Editing a minibinder against a Rhodocyclus pyridoxamine 5'-phosphate oxidase family protein

The starting design is a 65-residue minibinder that lays its first strand along a strand of the target, a pyridoxamine 5'-phosphate oxidase family protein from Rhodocyclus, with its first helix alongside. All structures and binding effects here are computed predictions, not measurements.

Target: MAKYTLAAEIRELLNRADSVKTLALLAEDGSPYVIFAPGLHVDDDGRLVYPEAFEHSQLNALLVRAVWFKRPLTVALLAADGRSFQIAATPYKAVISGPLFEHYYRQKQQADAAFSLSTVWLIDALSVSETSDPVRGPASETGRMPLLHLDRIARPASN

Starting binder: SEWIPVIEYDGKDKRAFEKAVRMMKGVLAQLPDKVEAFESDDKVIFISDNFIVIIEDGKLMRRDR

This is the structural model for those sequences.
């Protein structure tokens, strides 16, 4: 599969403290599993990174299985300015010790003396789509008053 | 088929090795596969009809059969 690279703006938004980020996966029973992921960020190599605090969390278990079965996940990103994005991604590796793990261990230790760190998840982005309403422009021509366009072509019933 | 890395750890870190084994046993316990395990102090092999997993030298690797 071709390597996708997140655009610089998306990377910046993912790394802002005032952005809201979620991880969405399918649970084993097929139901959606969604959790807020404030630690999710993009590293200097352009990788999505999620530091998971707890070995026995449901998220950690789902991520191991996602790497094993090559299952995708989705990141929802809500920027402080109200723009929102959906990032298709796939986790590809768990890092549980060594230099990368120690980097995040020290970072979390400095932030909170009672911290926990179990696993550093590496995640490949596959694509991004904006889910918020874009600023009005060319879509304004067709969507400034889109219902009026449809009204001229197809009149709504009196309902 | 190819070997795919799943977990990375420091090969000299015995506690991380044990954690990798624990994480993989958790996944395997939820699979229908019958799995044969060959374990030593620093290497584990899990074999089923459908896959092979090797945990050794700082990596958990899997391969489909």
């Amino acid at each position: 599969m071709a390597k996708y690279t997140l655009a610089a703006e998306i990377r910046e938004l993912l790394n802002r403290a005032d952005s809201v980020k979620t991880l969405a996966l399918l649970a084993e029973d097929g139901s959606p599993y969604v959790i807020f992921a404030p630690g999710l960020h993009v590293d200097d190599d352009g990788r999505l990174v999620y530091p998971e605090a707890f070995e026995h969390s449901q998220l950690n278990a789902l991520l191991v299985r996602a790497v094993w079965f090559k299952r995708p996940l989705t990141v929802a990103l809500l920027a402080a300015d109200g723009r929102s994005f959906q990032i298709a991604a796939t986790p590809y590796k768990a890092v549980i010790s060594g230099p990368l793990f120690e980097h995040y261990y020290r970072q979390k230790q400095q932030a909170d003396a009672a911290f926990s760190l179990s696993t550093v998840w590496l995640i490949d982005a596959l694509s991004v789509s904006e889910t918020s309403d874009p600023v009005r422009g060319p879509a304004s021509e067709t969507g400034r008053m889109p219902l009026l366009h449809l009204d001229r072509i197809a009149r709504p019933a009196s309902n | 088929s190819e070997w795919i890395p799943v977990i990375e750890y420091d090969g000299k870190d015995k506690r991380a090795f044990e954690k990798a084994v624990r994480m993989m046993k958790g996944v395997l316990a939820q699979l229908p596969d019958k799995v044969e395990a060959f374990e030593s102090d620093d290497k584990v092999i899990f074999i089923s009809d459908n896959f092979i997993v090797i945990i050794e030298d700082g990596k958990l690797m899997r391969r489909d059969r």

Binder Val6 and Glu8 form backbone hydrogen bonds with target Ala94 and Ile96, and Glu8 also makes a salt bridge to target Lys93. Binder Ile7, Tyr9, Ala16 and Lys19 gather around target Ile96, while Met24, Phe51, Val53 and Arg62 surround Trp68 on a target helix. Each round edits the parent, meaning the best design so far, and is compared with it.

The first round, Gly26His, is predicted to be neutral. Glycine at this spot in the binder's helix has no steady contact, whereas histidine leans against target His56 and hydrogen bonds to its backbone. The added contact brings no clear gain, and the parent stays.

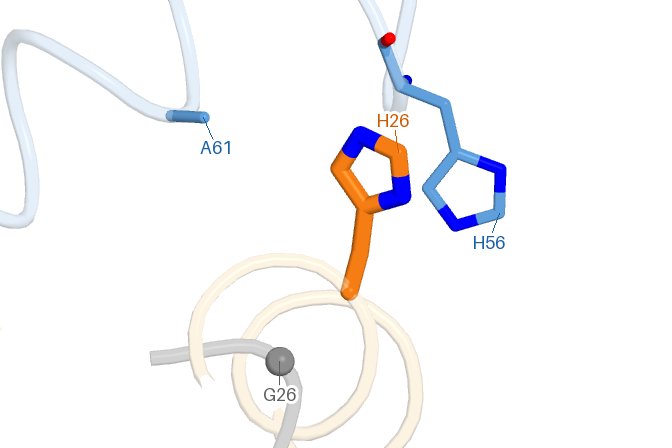
Gly26His near target His56 and Ala61, with the old side chain gray, the new one orange and target residues blue, as in all close-ups. Each close-up shows one of several predicted models, with close polar atoms joined by dashes; the description keeps to bonds found in a majority of the models.

Arg62Lys also ranks about level with the parent and is not kept. From the binder's fifth strand, either residue lies against target Trp68 and hydrogen bonds to its backbone. Both offer a long aliphatic stem and a donor at the tip, which may make them interchangeable.

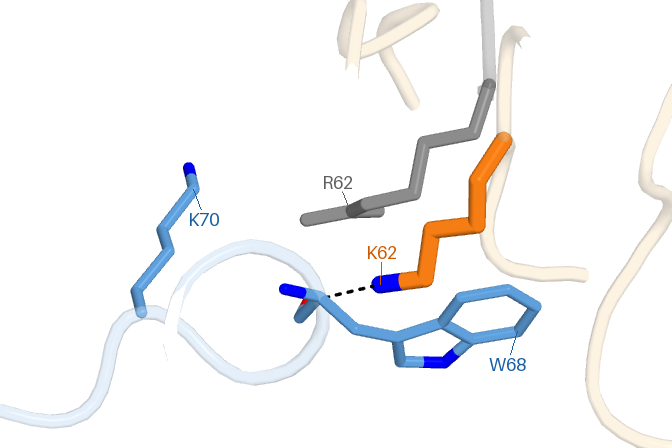
Arg62Lys beside target Trp68 and Lys70.

Asp10Thr + Phe51Tyr is predicted to bind far worse. In the loop after the binder's first strand, threonine keeps the backbone hydrogen bond to target Ser97 and adds one from its side chain. Tyr51, on the fourth strand, still meets target Trp68. The contacts don't explain the drop, though a hydroxyl in a greasy pocket could be costly.

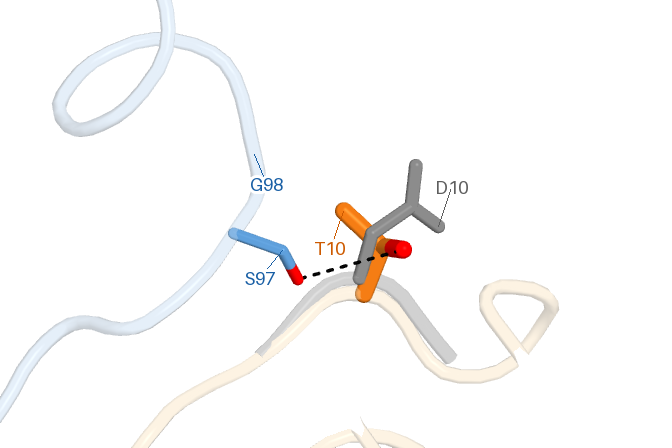
Asp10Thr beside target Ser97 and Gly98.

Ala20Phe + Gln30Arg, both in the binder's helix, is computed to be strongly unfavorable. In the parent, Ala20 only grazes target Ile96 and Gln30 hydrogen bonds to target Arg65. The variant cannot be placed reliably, so its contacts are unknown. Crowding by the ring and repulsion between arginines are both plausible.

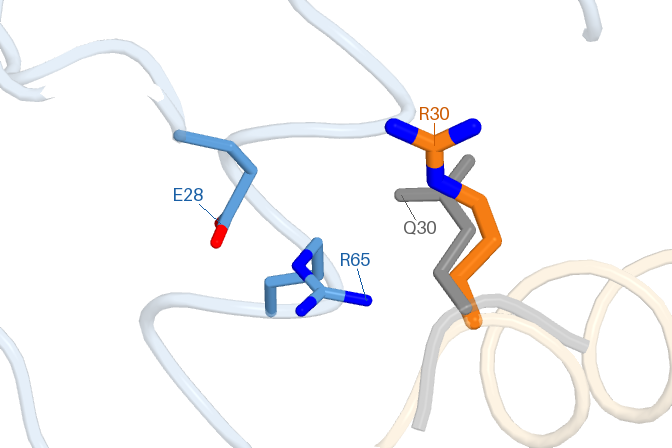
Gln30Arg near target Glu28 and Arg65, with the variant laid onto the parent's pose.

Ile7Leu ranks far lower. Leucine keeps the contact with target Ile96 and also reaches Ala94, so lost contact is not the explanation. Beta-branched residues favor strands, and isoleucine may be better at holding this pairing strand in shape.

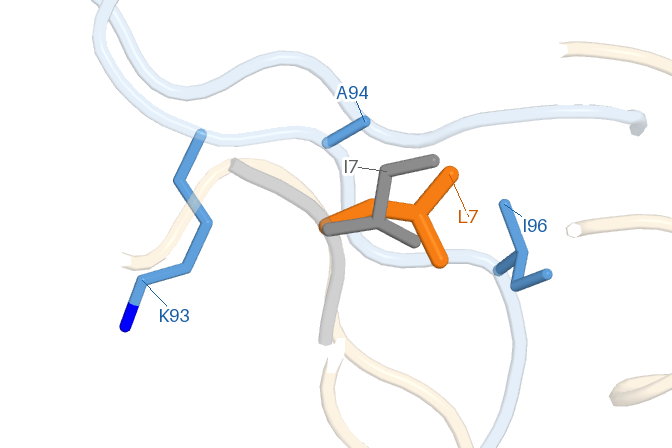
Ile7Leu with target Lys93, Ala94 and Ile96.

Val27Tyr is expected to reduce affinity sharply. Valine on the binder's helix rests against target Val64 and Arg65. Tyrosine meets Ala61 and Val64 instead, and binder Lys19 loses touch with target Glu55. This suggests that the phenol is accommodated only by shifting the fit.

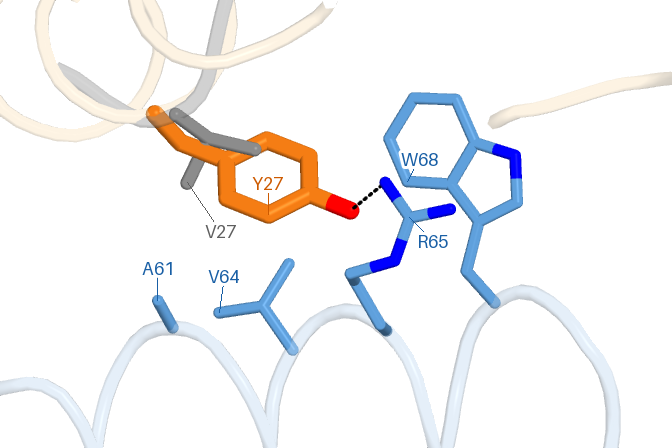
Val27Tyr among target Ala61, Val64, Arg65 and Trp68, with the old binder laid onto the new pose.

With Asp10Tyr + Leu31Ala, the design is predicted to bind worse. Tyr10 contacts target Ser97 much as aspartate does, but alanine, in the loop after the binder's helix, is too short to reach target Phe69. That lost hydrophobic contact is a possible cause, although neither edit is tested alone.

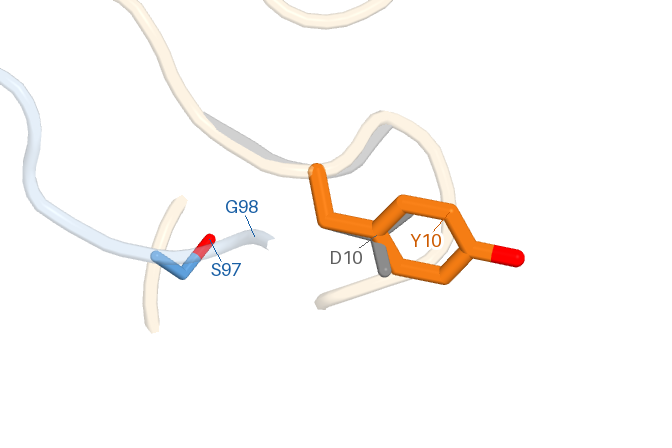
Asp10Tyr beside target Ser97 and Gly98.

Tyr9Arg + Asp13Phe is predicted to be strongly deleterious. In the parent's loop, Tyr9 covers part of target Ile96 and Asp13 just brushes target Ser97. No dependable binding position emerges for the variant. Putting a charge by a hydrophobic side chain, or a ring at a polar loop site, could each be responsible.

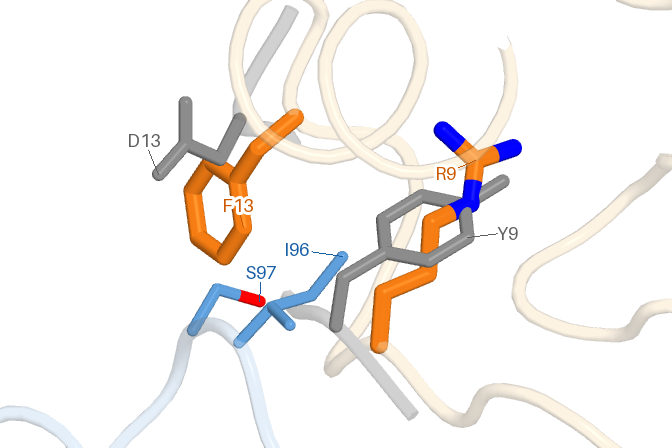
Tyr9Arg and Asp13Phe near target Ile96 and Ser97.

Ala16Pro ranks far below the parent. Alanine tucks against target Ile96, while proline touches Ser97 instead. Proline lacks an amide hydrogen and restricts the backbone, so it may distort the binder's helix just where it meets Ile96.

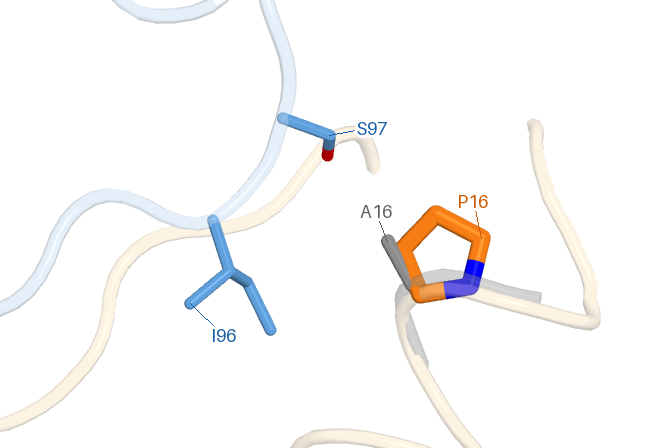
Ala16Pro beside target Ile96 and Ser97.

Asp10Gly + Leu31Tyr is computed to be very unfavorable. Glycine retains the backbone hydrogen bond to target Ser97 but loses the packing there, and it may loosen the loop. Tyrosine keeps leucine's contact with target Phe69. All these replacements of binder Asp10 rank lower, but each comes with another edit.

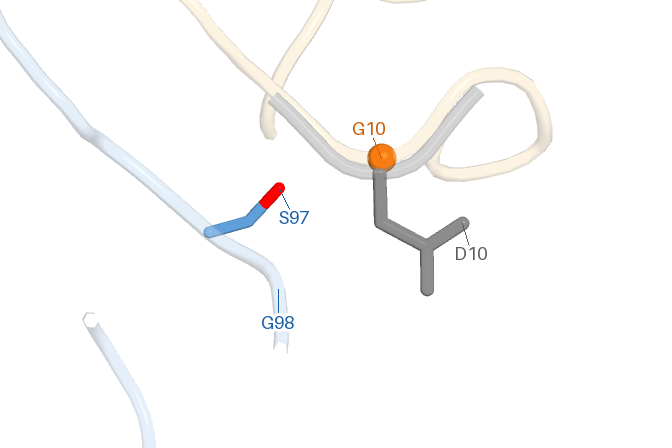
Asp10Gly beside target Ser97 and Gly98.

Pro5Glu is predicted to bind better. Proline, on the binder's first strand, makes only glancing contact with target Tyr92 and Lys93. Glutamate lies along Lys93 and forms a salt bridge with it, joining binder Glu8 around that positive charge. This variant becomes the parent.

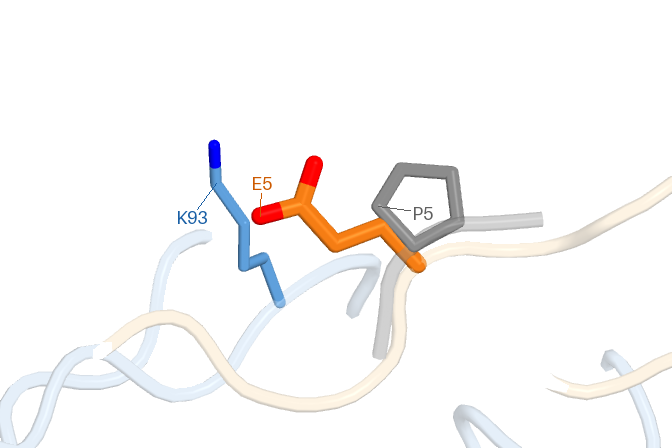
Pro5Glu beside target Lys93.

Glu5Lys ranks lower than the new parent. Lysine still lies along target Lys93, but like charges now face each other in place of the salt bridge, and binder Glu8 and Lys19 lose some contact with target Val95 and Ser118, respectively. Charge therefore appears to matter here, beyond simply removing proline. Glu5 stays.

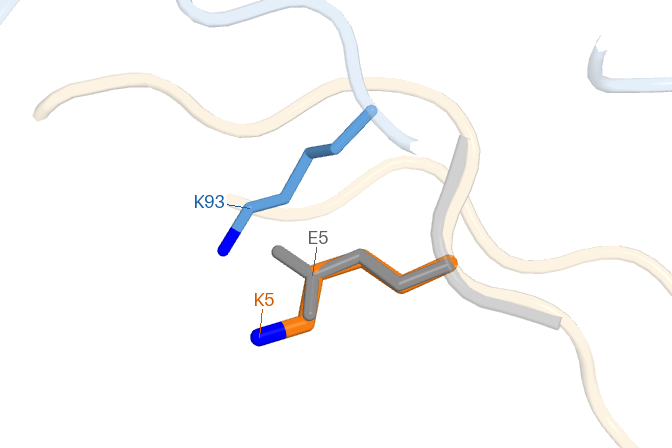
Glu5Lys beside target Lys93.

Val21Ile + Arg62Lys is computed to be favorable, and both edits are carried forward. Position 21 in the binder's helix has no steady target contact before or after, and Lys62 repeats arginine's contacts with target Trp68. The interface thus offers no explanation. Arg62Lys alone was neutral on the earlier parent, which hints that isoleucine helps, perhaps through packing within the binder.

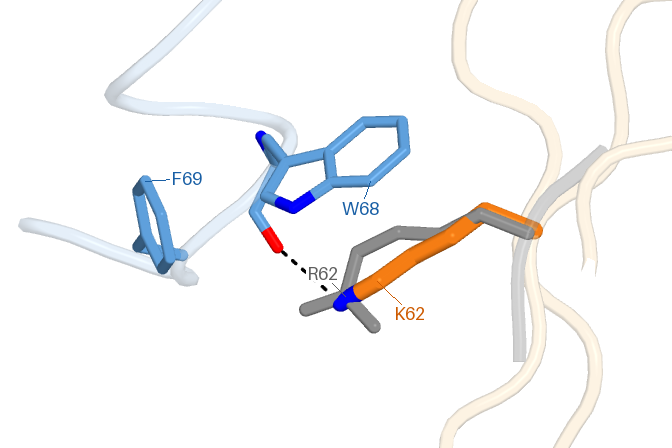
Arg62Lys beside target Trp68 and Phe69.

Leu31Tyr, now by itself, is predicted to be neutral and is not kept. Either side chain reaches target Phe69, so the site seems to accept an aliphatic or an aromatic partner. This casts suspicion on Asp10Gly in the earlier pair, although the parent has since changed.

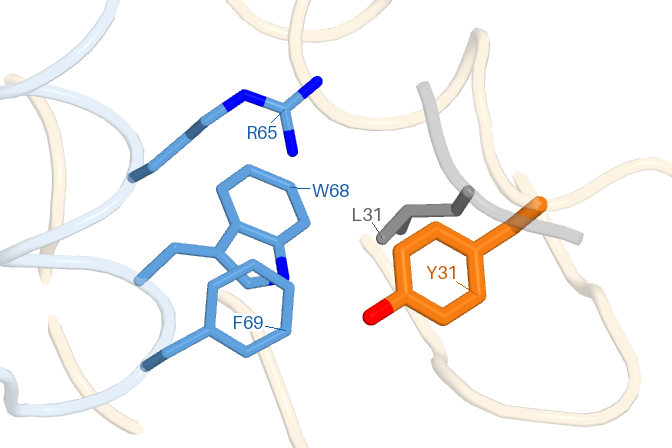
Leu31Tyr with target Arg65, Trp68 and Phe69.

Lys19Glu + Phe51Trp is expected to reduce affinity. Lysine on the binder's helix touches target Glu55 and Ile96 and hydrogen bonds to the Ser118 backbone. Glutamate keeps the Ile96 contact, but loses that bond and brings a negative charge close to Glu55. Binder Arg22 also gives up its salt bridge to Glu55 and contacts target His56. Trp51 still meets target Trp68, so the charge reversal is the more visible problem, though the larger ring may contribute.

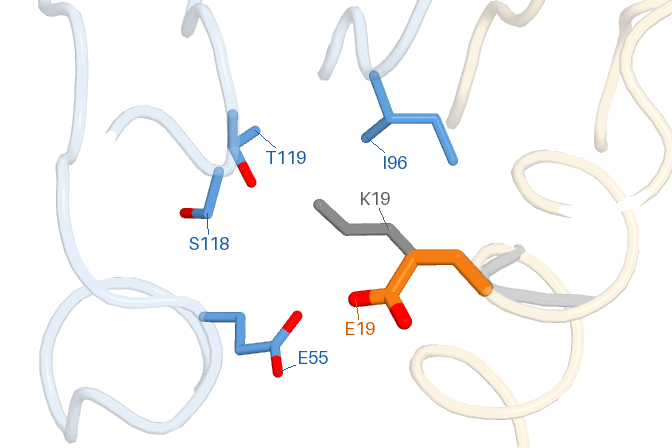
Lys19Glu among target Glu55, Ile96, Ser118 and Thr119.

Val6Met + Val27Phe is predicted to be beneficial and becomes the parent. Methionine keeps the backbone pairing with target Ala94 and the contact with Val67, and extends to Trp68. Binder Val27 touches target Val64 and Trp68 in the outgoing parent, while phenylalanine spans these plus Arg65 and Phe69. Binder Leu28 and Leu31 also close in on Trp68.

Fuller burial of this hydrophobic patch is a reasonable explanation, though neither edit can take the credit alone. Tyrosine at binder position 27 fared very differently, perhaps because of its hydroxyl or because it lacked the other edits now present.

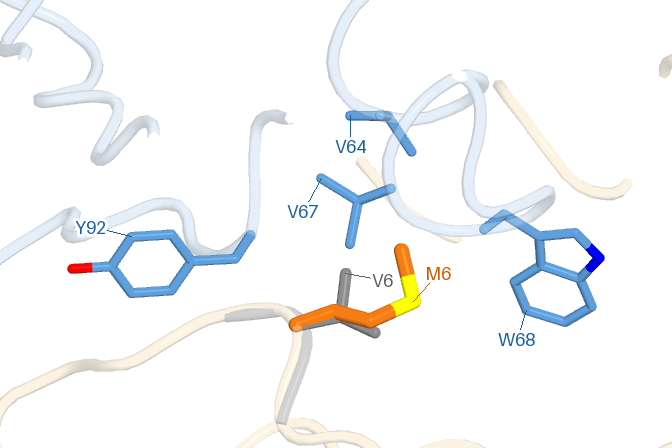
Val6Met among target Val64, Val67, Trp68 and Tyr92.

Met6Val + Lys62Tyr is predicted to bind worse, so the parent stands. Valine keeps the strand pairing but no longer reaches target Trp68, and binder Leu31 loses that contact too. Tyr62 preserves lysine's packing and backbone hydrogen bond there. This fits a useful role for methionine, although a cost from tyrosine cannot be excluded.

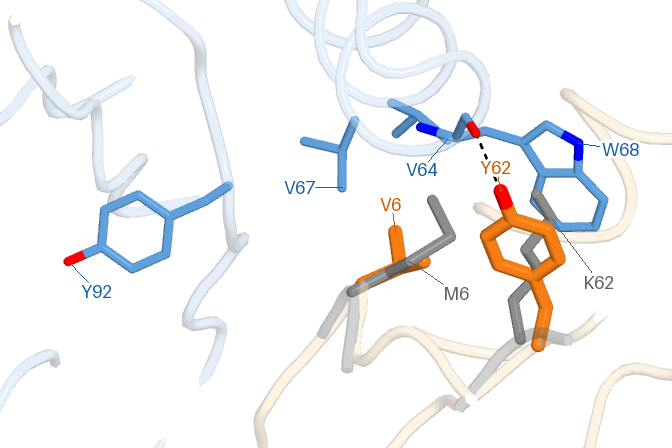
Met6Val + Lys62Tyr, shown around target Val64, Val67, Trp68 and Tyr92.

Lys19Arg ranks about the same as the parent and is not adopted. Arginine keeps lysine's contacts and adds a salt bridge to target Glu55, packing against Ser118 and a hydrogen bond to Thr119. These polar gains may be offset by the cost of shedding water, leaving either positive residue suitable.

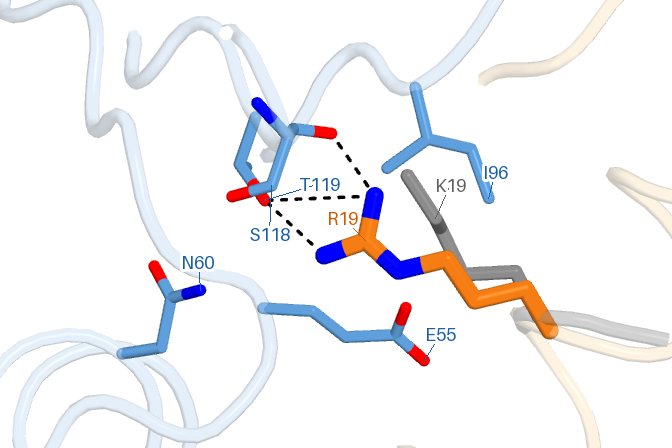
Lys19Arg among target Glu55, Asn60, Ile96, Ser118 and Thr119.

The best design overall carries Pro5Glu + Val6Met + Val21Ile + Val27Phe + Arg62Lys. It is predicted to bind far better than the starting design, with a confidently modelled interface.

Final binder: SEWIEMIEYDGKDKRAFEKAIRMMKGFLAQLPDKVEAFESDDKVIFISDNFIVIIEDGKLMKRDR

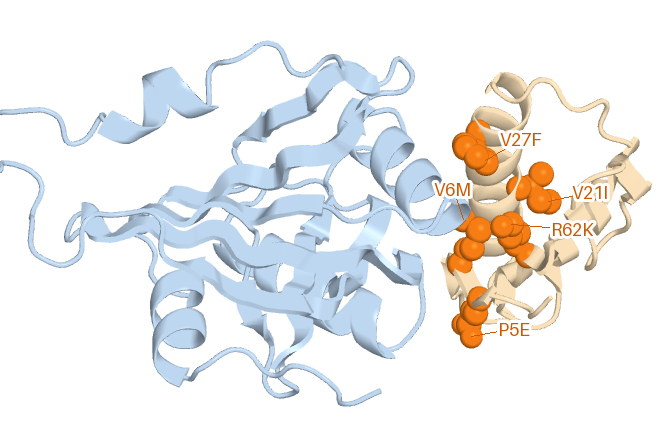
The final complex, with the target pale blue, the binder pale orange and side chains that differ from the start as orange spheres.

The predictions favor a binder that pairs a strand with target Ala94 and Ile96 and offers acidic side chains, Glu5 and Glu8, to target Lys93. Around target Ile96, the favored designs keep binder Ile7, Tyr9 and a small Ala16, with Asp10 by target Ser97. Near target Glu55 they keep positive residues, lysine or arginine at binder position 19 and arginine at 22.

For the target's Val64, Val67, Trp68 and Phe69 patch, the predictions favor broad hydrophobic cover from binder Met6, Met24, Phe27, Leu28, Phe51 and Val53, with leucine or tyrosine at 31 and lysine or arginine at 62 reaching the Trp68 backbone. They disfavor lysine at binder position 5, leucine at 7, proline at 16 and tyrosine at 27. Like charges facing target Glu55 or Arg65 and replacements at binder positions 9, 10, 13, 20 and 51 also look risky, though that evidence comes from paired edits. Extra contacts alone do not ensure a better prediction.